Binder mutations against a nitroreductase family deazaflavin-dependent oxidoreductase

The target was a bacterial deazaflavin-dependent oxidoreductase of the nitroreductase family.

Target sequence: MTSSGYDCSRRPINSASSSRRTKINSSSKRSSEQYLYLISRGRRSGLPREIEIWFTEREGRFFVIAEYSTSKWVENIRSNPAVQVRVAGAQFAASARILSPETEPLLVIAVQNLSKEKYGWGDGLVVELLPSTRSEGP

Starting minibinder sequence: QKKRKKRYSENRAKIIAGIFVQAAKDGKKSAEEFSELLSSQSSKIDPDFRETIASVLKKNGLTEIAKTLLESPDLTAETLISIFEQLLRLQ

Backbone model:
């Protein structure tokens, strides 16, 4: 019996069995992408560390939410906020910033609500990923 | 499930404190928005994080509000909104 591949304990993805090859078309539908890939630098090793993570997009910025403030990737971005982001087939440099809920509560709540709407969860430490646009200039 | 709530309660406590601090800066012009946000954040906050909220409030000059919160019997939405309305009256 091989129909038991459904692992409900893997809540982030919602339906692993929906591995349909149907992708949203080229109409810039990044909001329907399931995952962002965040590449941070190891705090001690300096080696790149990539994670697959839920994300939201708001006003040209990307946001990811840490379930644990002590996660290695969070500690990595505290040490070195320069990261790489891969989403919807594009990869670019970004600056990571851990939001302070006591000084930016409205932004934190807004992002948490977007994540709750998209994935059913958002109750964590919000990290802003601001794409680097140095070559574009103002 | 209970262990996850402890972690989320601390972060939510800081958000709640942040709402109070931001409302103190904004005055009454966003009061309804802040009240609605406060209500949405207060469900099931662990009273053990009362000190976390009070600490942030004191740090930002809201000492009377912090004292009221420390003396409150719970951190239900109703209680927090009552304290929030006290803050607005002090504006």
């Amino acid at each position: 019996m091989t129909s038991s591949g459904y692992d409900c304990s893997r809540r982030p993805i919602n339906s692993a069995s929906s591995s349909r090859r149907t992708k949203i078309n080229s109409s810039s539908k990044r909001s329907s992408e399931q995952y962002l890939y965040l590449i941070s630098r190891g705090r001690r090793s300096g080696l790149p560390r990539e994670i697959e993570i839920w994300f939201t997009e708001r006003e040209g910025r990307f946001f990811v939410i840490a379930e644990y403030s002590t996660s290695k990737w969070v500690e990595n971005i505290r040490s070195n906020p320069a990261v790489q982001v891969r989403v919807a087939g594009a990869q670019f440099a970004a600056s990571a910033r851990i939001l302070s809920p006591e000084t930016e509560p409205l932004l934190v709540i807004a992002v948490q609500n977007l994540s709750k709407e998209k994935y059913g969860w958002g109750d964590g430490l919000v990290v802003e990923l601001l794409p680097s646009t140095r070559s574009e200039g103002p | 499930q209970k262990k996850r709530k402890k972690r989320y309660s601390e972060n939510r406590a800081k958000i709640i404190a942040g709402i109070f601090v931001q409302a103190a800066k904004d005055g009454k012009k966003s009061a309804e928005e802040f009240s609605e946000l406060l209500s949405s954040q207060s469900s099931k906050i662990d009273p053990d994080f009362r000190e976390t909220i009070a600490s942030v409030l004191k740090k930002n000059g809201l000492t009377e509000i912090a004292k009221t919160l420390l003396e409150s019997p719970d951190l239900t939405a109703e209680t927090l909104i009552s304290i929030f309305e006290q803050l607005l009256r002090l504006q």

All structures and binding outcomes described here were predicted computationally, and none was measured.

1. The binder was modified by mutating arginine 7 to lysine and phenylalanine 34 to arginine, and its predicted affinity fell. Arg7 had rested against target Tyr68, and Phe34 against target Leu106. The candidate could not be placed reliably, so its new contacts were unknown. A charge beside the nonpolar Leu106 may have been unfavorable, but neither mutation was tested alone. The starting design remained the current lead.

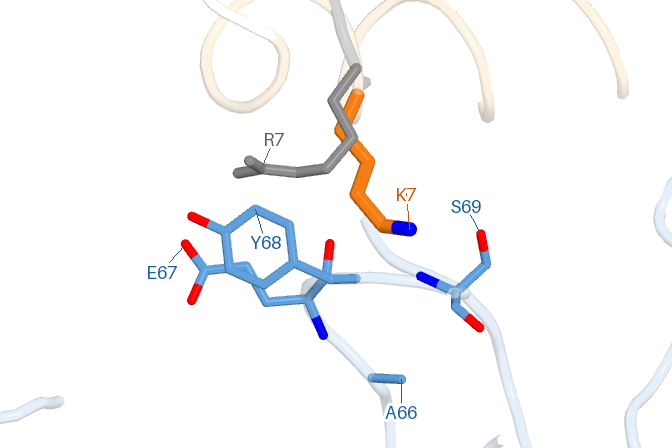
Arginine 7 to lysine beside target Ala66, Glu67, Tyr68 and Ser69, with the old side chain gray, the new one orange and target residues blue. Each close-up shows one of several predicted models, with close polar atoms joined by dashes; the text follows the consensus of the predictions, so the two can differ.

2. With the current lead as the baseline, mutating arginine 7 to tyrosine and glutamine 22 to valine raised predicted affinity greatly. In the binder's first helix, position 7 shifted from target Tyr68 to Ser69 and Leu125, while Tyr8 picked up target Glu67. Gln22 had only grazed target Thr103 and Pro105, whereas Val22 sat against the proline ring. Better nonpolar packing at either site could explain the gain. This candidate became the current lead.

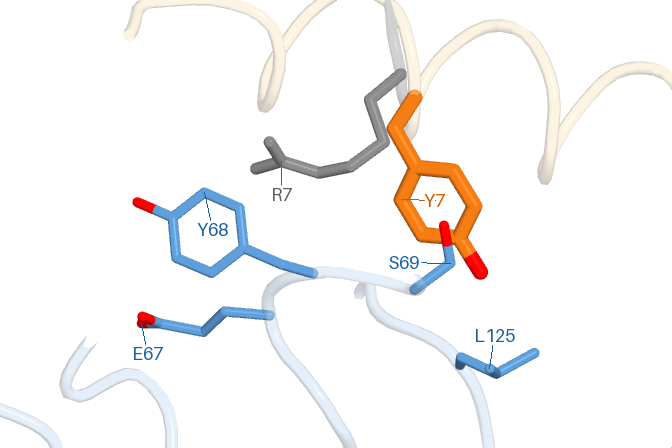
Arginine 7 to tyrosine, with target Glu67, Tyr68, Ser69 and Leu125.

3. Given the mutations isoleucine 15 to valine and glutamine 41 to methionine, the binder was expected to bind worse. The shorter Val15 kept target Pro101 and Ile109 but no longer reached Val108. In the second helix, Met41 lost the glutamine's faint contact with target Ile109, although Glu33 gained contact with target Leu106. Either mutation could have caused the decline, and neither was kept.

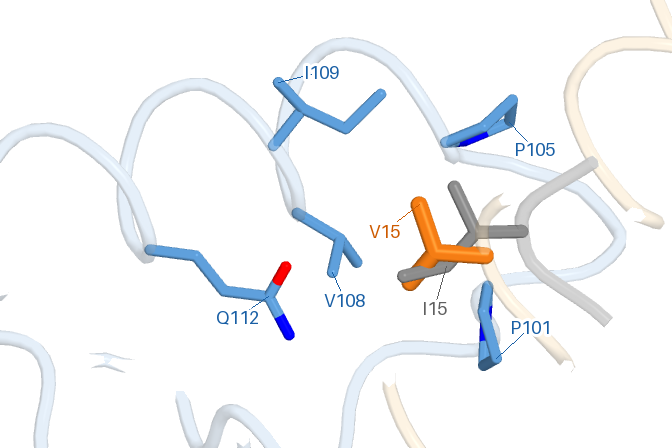
Isoleucine 15 to valine, with target Pro101, Pro105, Val108, Ile109 and Gln112.

4. When arginine 4 to glutamate and valine 21 to glutamate were introduced, the modelled complex was much weaker. Arg4 had lain against target Tyr68 and hydrogen-bonded to it, while Val21 had no consistent target partner. No dependable binding arrangement emerged. Repulsion from acidic target residues, such as Glu67 near binder position 4, was one possible cause. Both mutations were discarded.

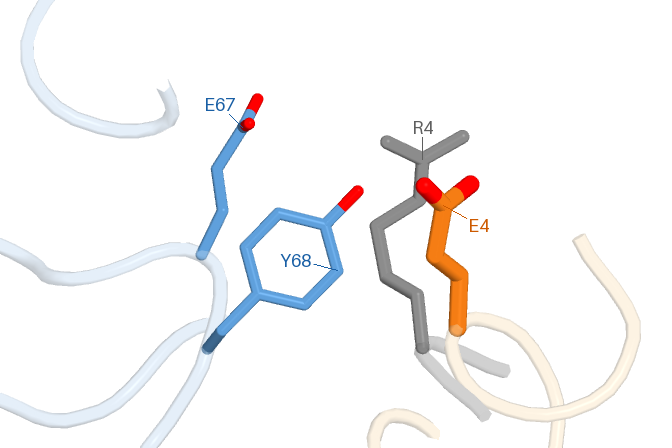
Arginine 4 to glutamate, overlaid on the earlier design's pose, with target Glu67 and Tyr68.

5. The binder was altered by mutating lysine 29 to isoleucine, and its computed affinity rose. This loop position had made no stable target contact, but Ile29 lightly brushed target Leu106, which plausibly suited a nonpolar neighbor better than a charged one. Elsewhere, the backbone of binder Ser40 gained a hydrogen bond to target Lys116, and binder Arg4 lost its hydrogen bond to target Tyr68. The mutation joined the current lead.

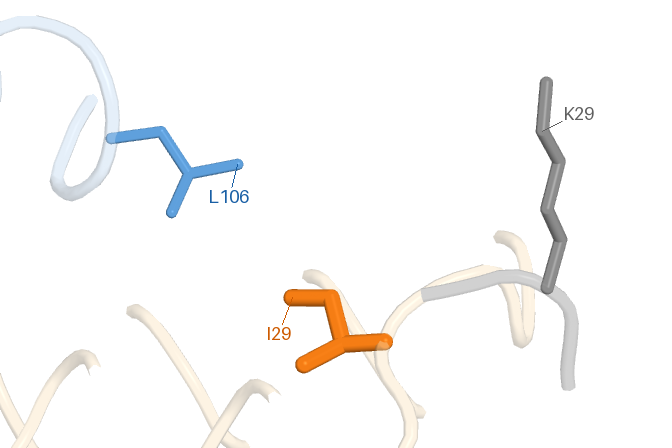
Lysine 29 to isoleucine beside target Leu106, with the old binder overlaid on the new pose.

6. Relative to the current lead, mutating asparagine 11 to leucine and isoleucine 19 to leucine raised predicted affinity sharply. Asn11 had hydrogen-bonded to the backbone of target Gly124, whereas Leu11 nestled against target Gly124 and Leu125. Leu19 kept target Pro105 and Ile109 and also reached Leu106. Binder Tyr7 gained contact with target Tyr68 and a hydrogen bond to the backbone of target Ala66. Broader hydrophobic coverage by the first helix probably helped, though each leucine's share was unknown. Both were carried into the current lead.

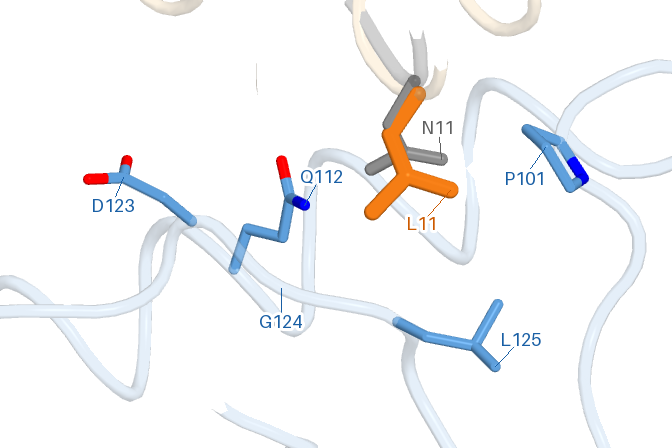
Asparagine 11 to leucine, with target Pro101, Gln112, Asp123, Gly124 and Leu125.

7. With isoleucine 15 mutated to threonine, the binder was expected to bind about as well as before. Ile15 had touched target Pro101, Val108 and Ile109, while Thr15 touched Pro105 and Ile109. Binder Tyr7 lost its hydrogen bonds to the target backbone and its contact with target Gly124, and binder Tyr8 gained target Glu67. Threonine's branched shape and methyl group may have preserved enough packing. The current lead retained isoleucine.

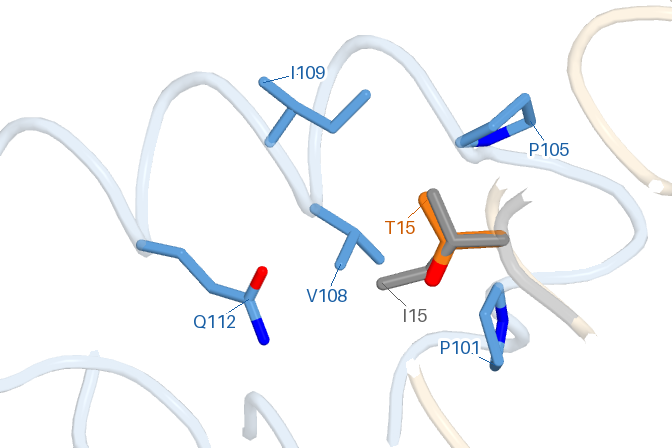
Isoleucine 15 to threonine, with target Pro101, Pro105, Val108, Ile109 and Gln112.

8. When lysine 3 to glutamate and tyrosine 7 to glutamate were introduced, the predicted strength of the complex was essentially unchanged. Position 3 stayed off the interface. Tyr7 had spanned target Glu67, Tyr68, Ser69, Gly124 and Leu125, hydrogen-bonding to the backbones of Ala66 and Leu125. Glu7 covered only Tyr68 and Ser69 but hydrogen-bonded to that serine's backbone and side chain. These bonds, with new packing of binder Arg4 and Tyr8 against target Glu67, may have compensated. Neither mutation was adopted.

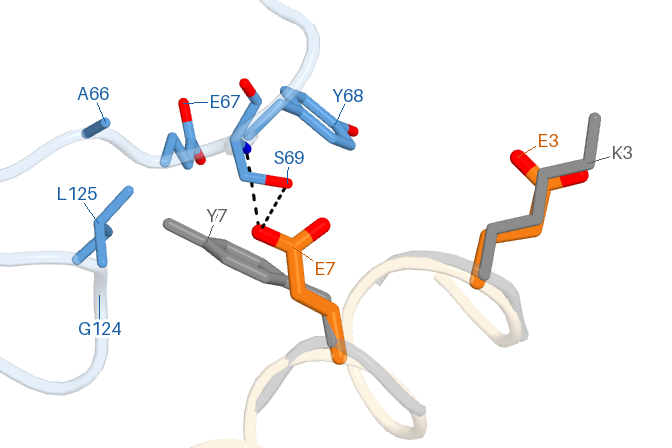
Tyrosine 7 to glutamate and lysine 3 to glutamate, with target Ala66, Glu67, Tyr68, Ser69, Gly124 and Leu125.

9. The binder was changed by mutating isoleucine 65 to threonine, and its predicted affinity held steady. This position in the fourth helix had no lasting target contact with either side chain, which probably explained why a smaller, more polar residue mattered little. The current lead stood.

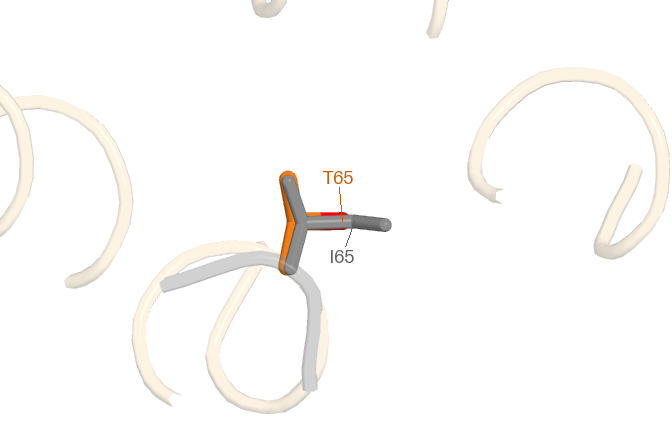
Isoleucine 65 to threonine, with no target residue near enough to show.

10. Compared with the current lead, mutating leucine 37 to glycine and serine 42 to aspartate lowered computed affinity steeply. Leu37 had pressed against target Leu106 and Ile109 from the second helix, and glycine left no side chain to do so. Loop position 42 engaged the target neither before nor after. Binder Tyr7 also lost packing with target Glu67 and Leu125. Lost hydrophobic contact and a more flexible helix were plausible causes, although the aspartate could have contributed. The candidate was dropped.

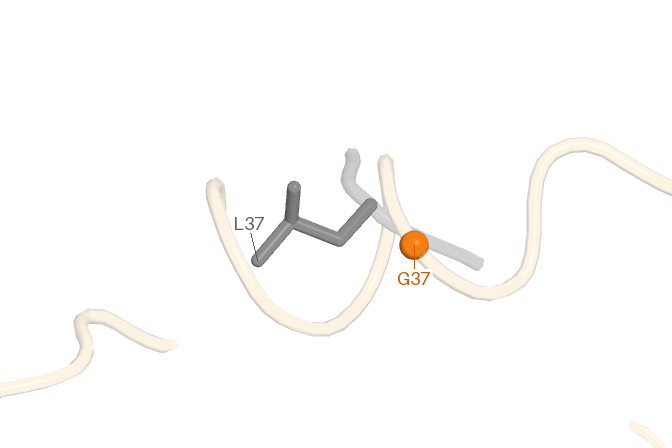
Leucine 37 to glycine, with the old binder overlaid on the new pose and no target residue near enough to show.

11. Given arginine 12 to lysine and isoleucine 15 to threonine, the binder was predicted to bind much as before. Position 12 kept its positive charge and had no persistent target partner in either form. Thr15 again traded target Pro101 and Val108 for Pro105 while holding Ile109, and binder Tyr7 and Tyr8 shifted as in candidate 7. The lysine thus appeared to add nothing, and the current lead was kept.

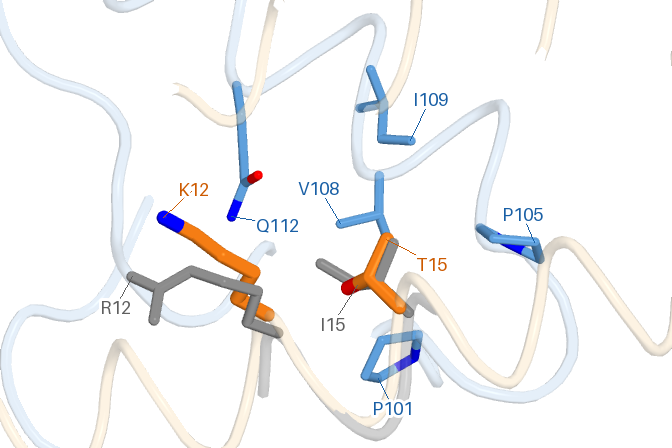
Isoleucine 15 to threonine and arginine 12 to lysine, with target Pro101, Pro105, Val108, Ile109 and Gln112.

12. When isoleucine 15 to threonine and leucine 90 to serine were introduced, the modelled complex was about as tight as that of the current lead. The contact changes repeated those of Thr15 alone. Position 90, in the fifth helix, lay outside the interface as either leucine or serine, which likely made the added polarity harmless. Neither mutation was retained.

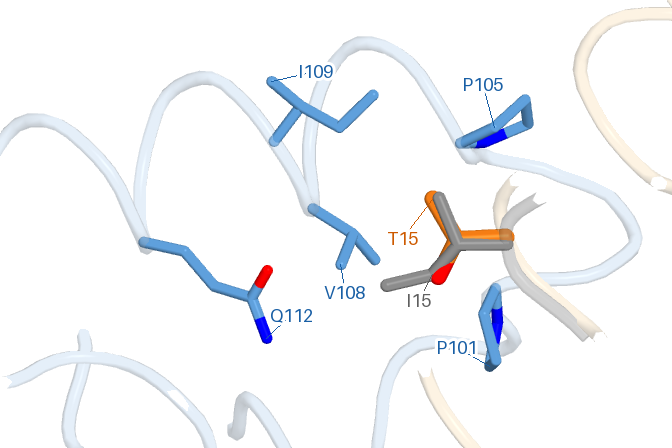
Isoleucine 15 to threonine beside target Pro101, Pro105, Val108, Ile109 and Gln112.

13. The binder was modified through isoleucine 15 to threonine and serine 39 to glutamate, and its computed affinity stayed roughly level. Thr15 once more lay against target Pro105 and Ile109. Glu39 in the second helix, like the serine before it, found no regular target partner. Binder Tyr7 lost packing with target Glu67 and Gly124 and its hydrogen bond to target Ala66, apparently at little cost. The current lead was unchanged.

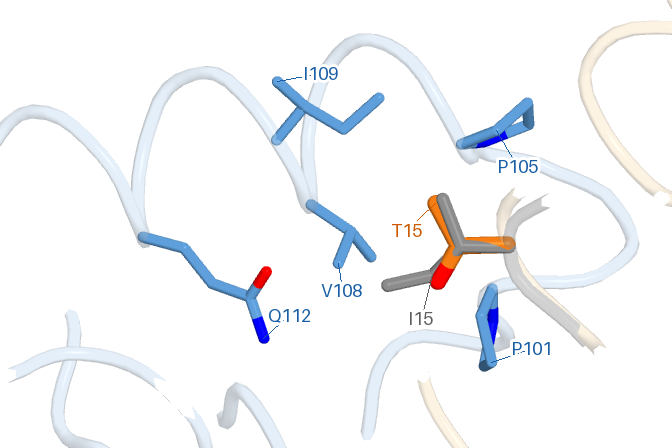
Isoleucine 15 to threonine, shown with target Pro101, Pro105, Val108, Ile109 and Gln112.

14. With the current lead as the baseline, mutating lysine 14 to tyrosine and leucine 19 to tyrosine lowered predicted affinity severely. Lys14 had lain along target Pro101 and Glu102, and Leu19 among target Pro105, Leu106 and Ile109. The candidate's placement was too uncertain to assign contacts. The bulky rings may have crowded this surface, and removing a positive charge near Glu102 may also have hurt. Both mutations were rejected.

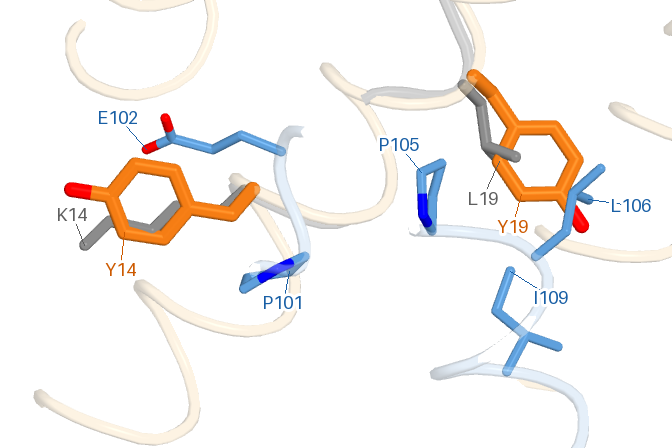
Leucine 19 to tyrosine and lysine 14 to tyrosine, overlaid on the earlier design's pose, with target Pro101, Glu102, Pro105, Leu106 and Ile109.

15. With tyrosine 7 mutated to phenylalanine and leucine 19 to asparagine, the binder was expected to bind less well. Phe7 kept most of the ring's packing but, lacking a hydroxyl, lost the hydrogen bonds to target Ala66 and Leu125. Asn19 only skimmed target Pro105, Leu106 and Ile109, where leucine had packed. That polar residue on a hydrophobic patch seemed the likelier cause, and a new salt bridge from binder Lys14 to target Glu102 did not make up the loss. The candidate was set aside.

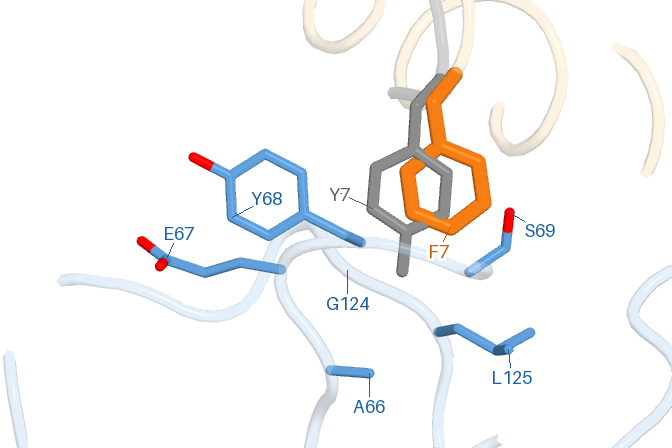
Tyrosine 7 to phenylalanine, with target Ala66, Glu67, Tyr68, Ser69, Gly124 and Leu125.

16. When valine 21 to phenylalanine and valine 56 to leucine were introduced, the predicted complex was far weaker. Val21 had grazed target Glu102, and Val56 in the third helix had packed against it, but neither replacement held a target contact. Binder Lys14 also lost Glu102, and binder Tyr7 lost packing with target Gly124 and Leu125. Such scattered losses suggested that the added bulk disturbed the binder's helices or its seating. Neither mutation was kept.

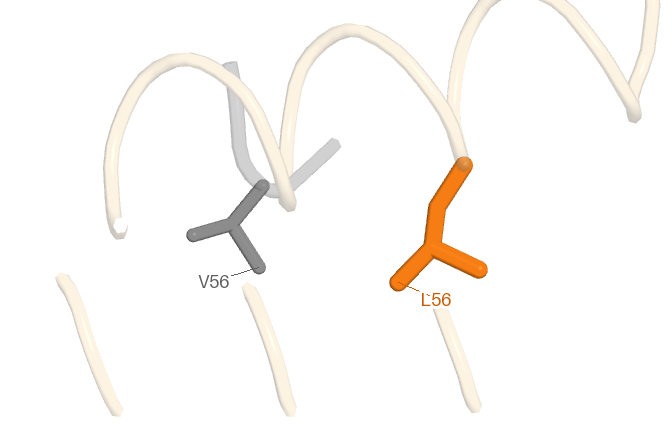
Valine 56 to leucine, with the old binder overlaid on the new pose and no target residue near enough to show.

17. The binder was altered by mutating tyrosine 7 to phenylalanine and tyrosine 8 to phenylalanine, and its predicted affinity held about steady. Hydrogen bonds to the target backbone at Ala66, Leu125 and Glu67 disappeared. However, Phe7 still met target Glu67, Tyr68, Ser69 and Leu125, and Phe8 kept target Trp121, Asp123 and Gly124 while packing against Glu67. Ring packing therefore seemed sufficient without the hydroxyls. The current lead kept its tyrosines.

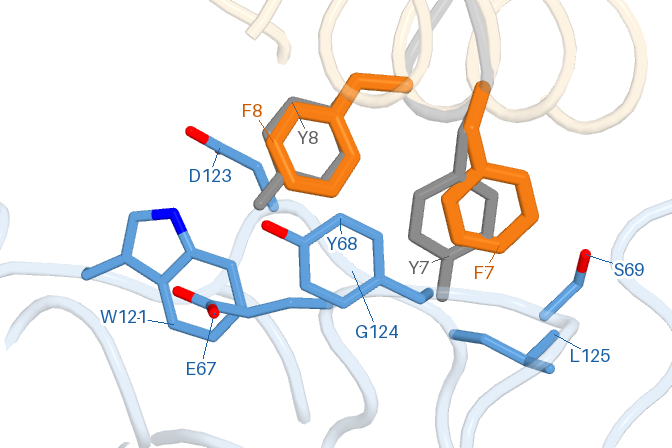
Tyrosine 7 to phenylalanine and tyrosine 8 to phenylalanine, with target Glu67, Tyr68, Ser69, Trp121, Asp123, Gly124 and Leu125.

The best design overall was candidate 6, predicted to bind far better than the starting design and modelled with a confident interface. It carried arginine 7 to tyrosine, asparagine 11 to leucine, isoleucine 19 to leucine, glutamine 22 to valine and lysine 29 to isoleucine.

Final sequence: QKKRKKYYSELRAKIIAGLFVVAAKDGKISAEEFSELLSSQSSKIDPDFRETIASVLKKNGLTEIAKTLLESPDLTAETLISIFEQLLRLQ

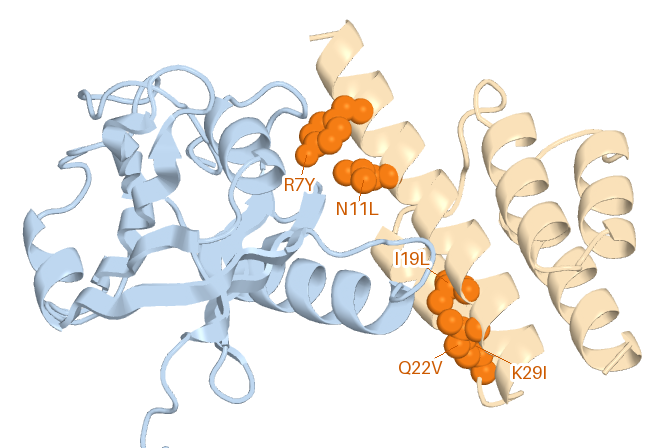
The whole final complex, with the target pale blue, the binder pale orange and side chains that differ from the start as orange spheres.

The predictions favored a binder whose first helix carried most of the interface on a largely nonpolar face. Target Pro105, Leu106 and Ile109 were best covered by aliphatic side chains: binder Leu19 and Val22, supported by Ile29 and Leu37. Binder Leu11 suited target Gly124 and Leu125, and position 15 accepted isoleucine or threonine. Tyrosine or phenylalanine served at binder positions 7 and 8, and glutamate was also tolerated at 7. Around these, the best design kept polar contacts from binder Arg4 to target Glu67 and Tyr68, and from binder Gln41 to target Gln112, with binder Lys14 beside target Pro101 and Glu102.

The predictions disfavored asparagine or tyrosine at binder position 19, tyrosine at 14, glycine at 37, arginine at 34, glutamates at 4 and 21, larger residues at 21 and 56, and valine at 15 combined with methionine at 41. Each of these cautions came from paired mutations, so the blame on any single position remained an inference.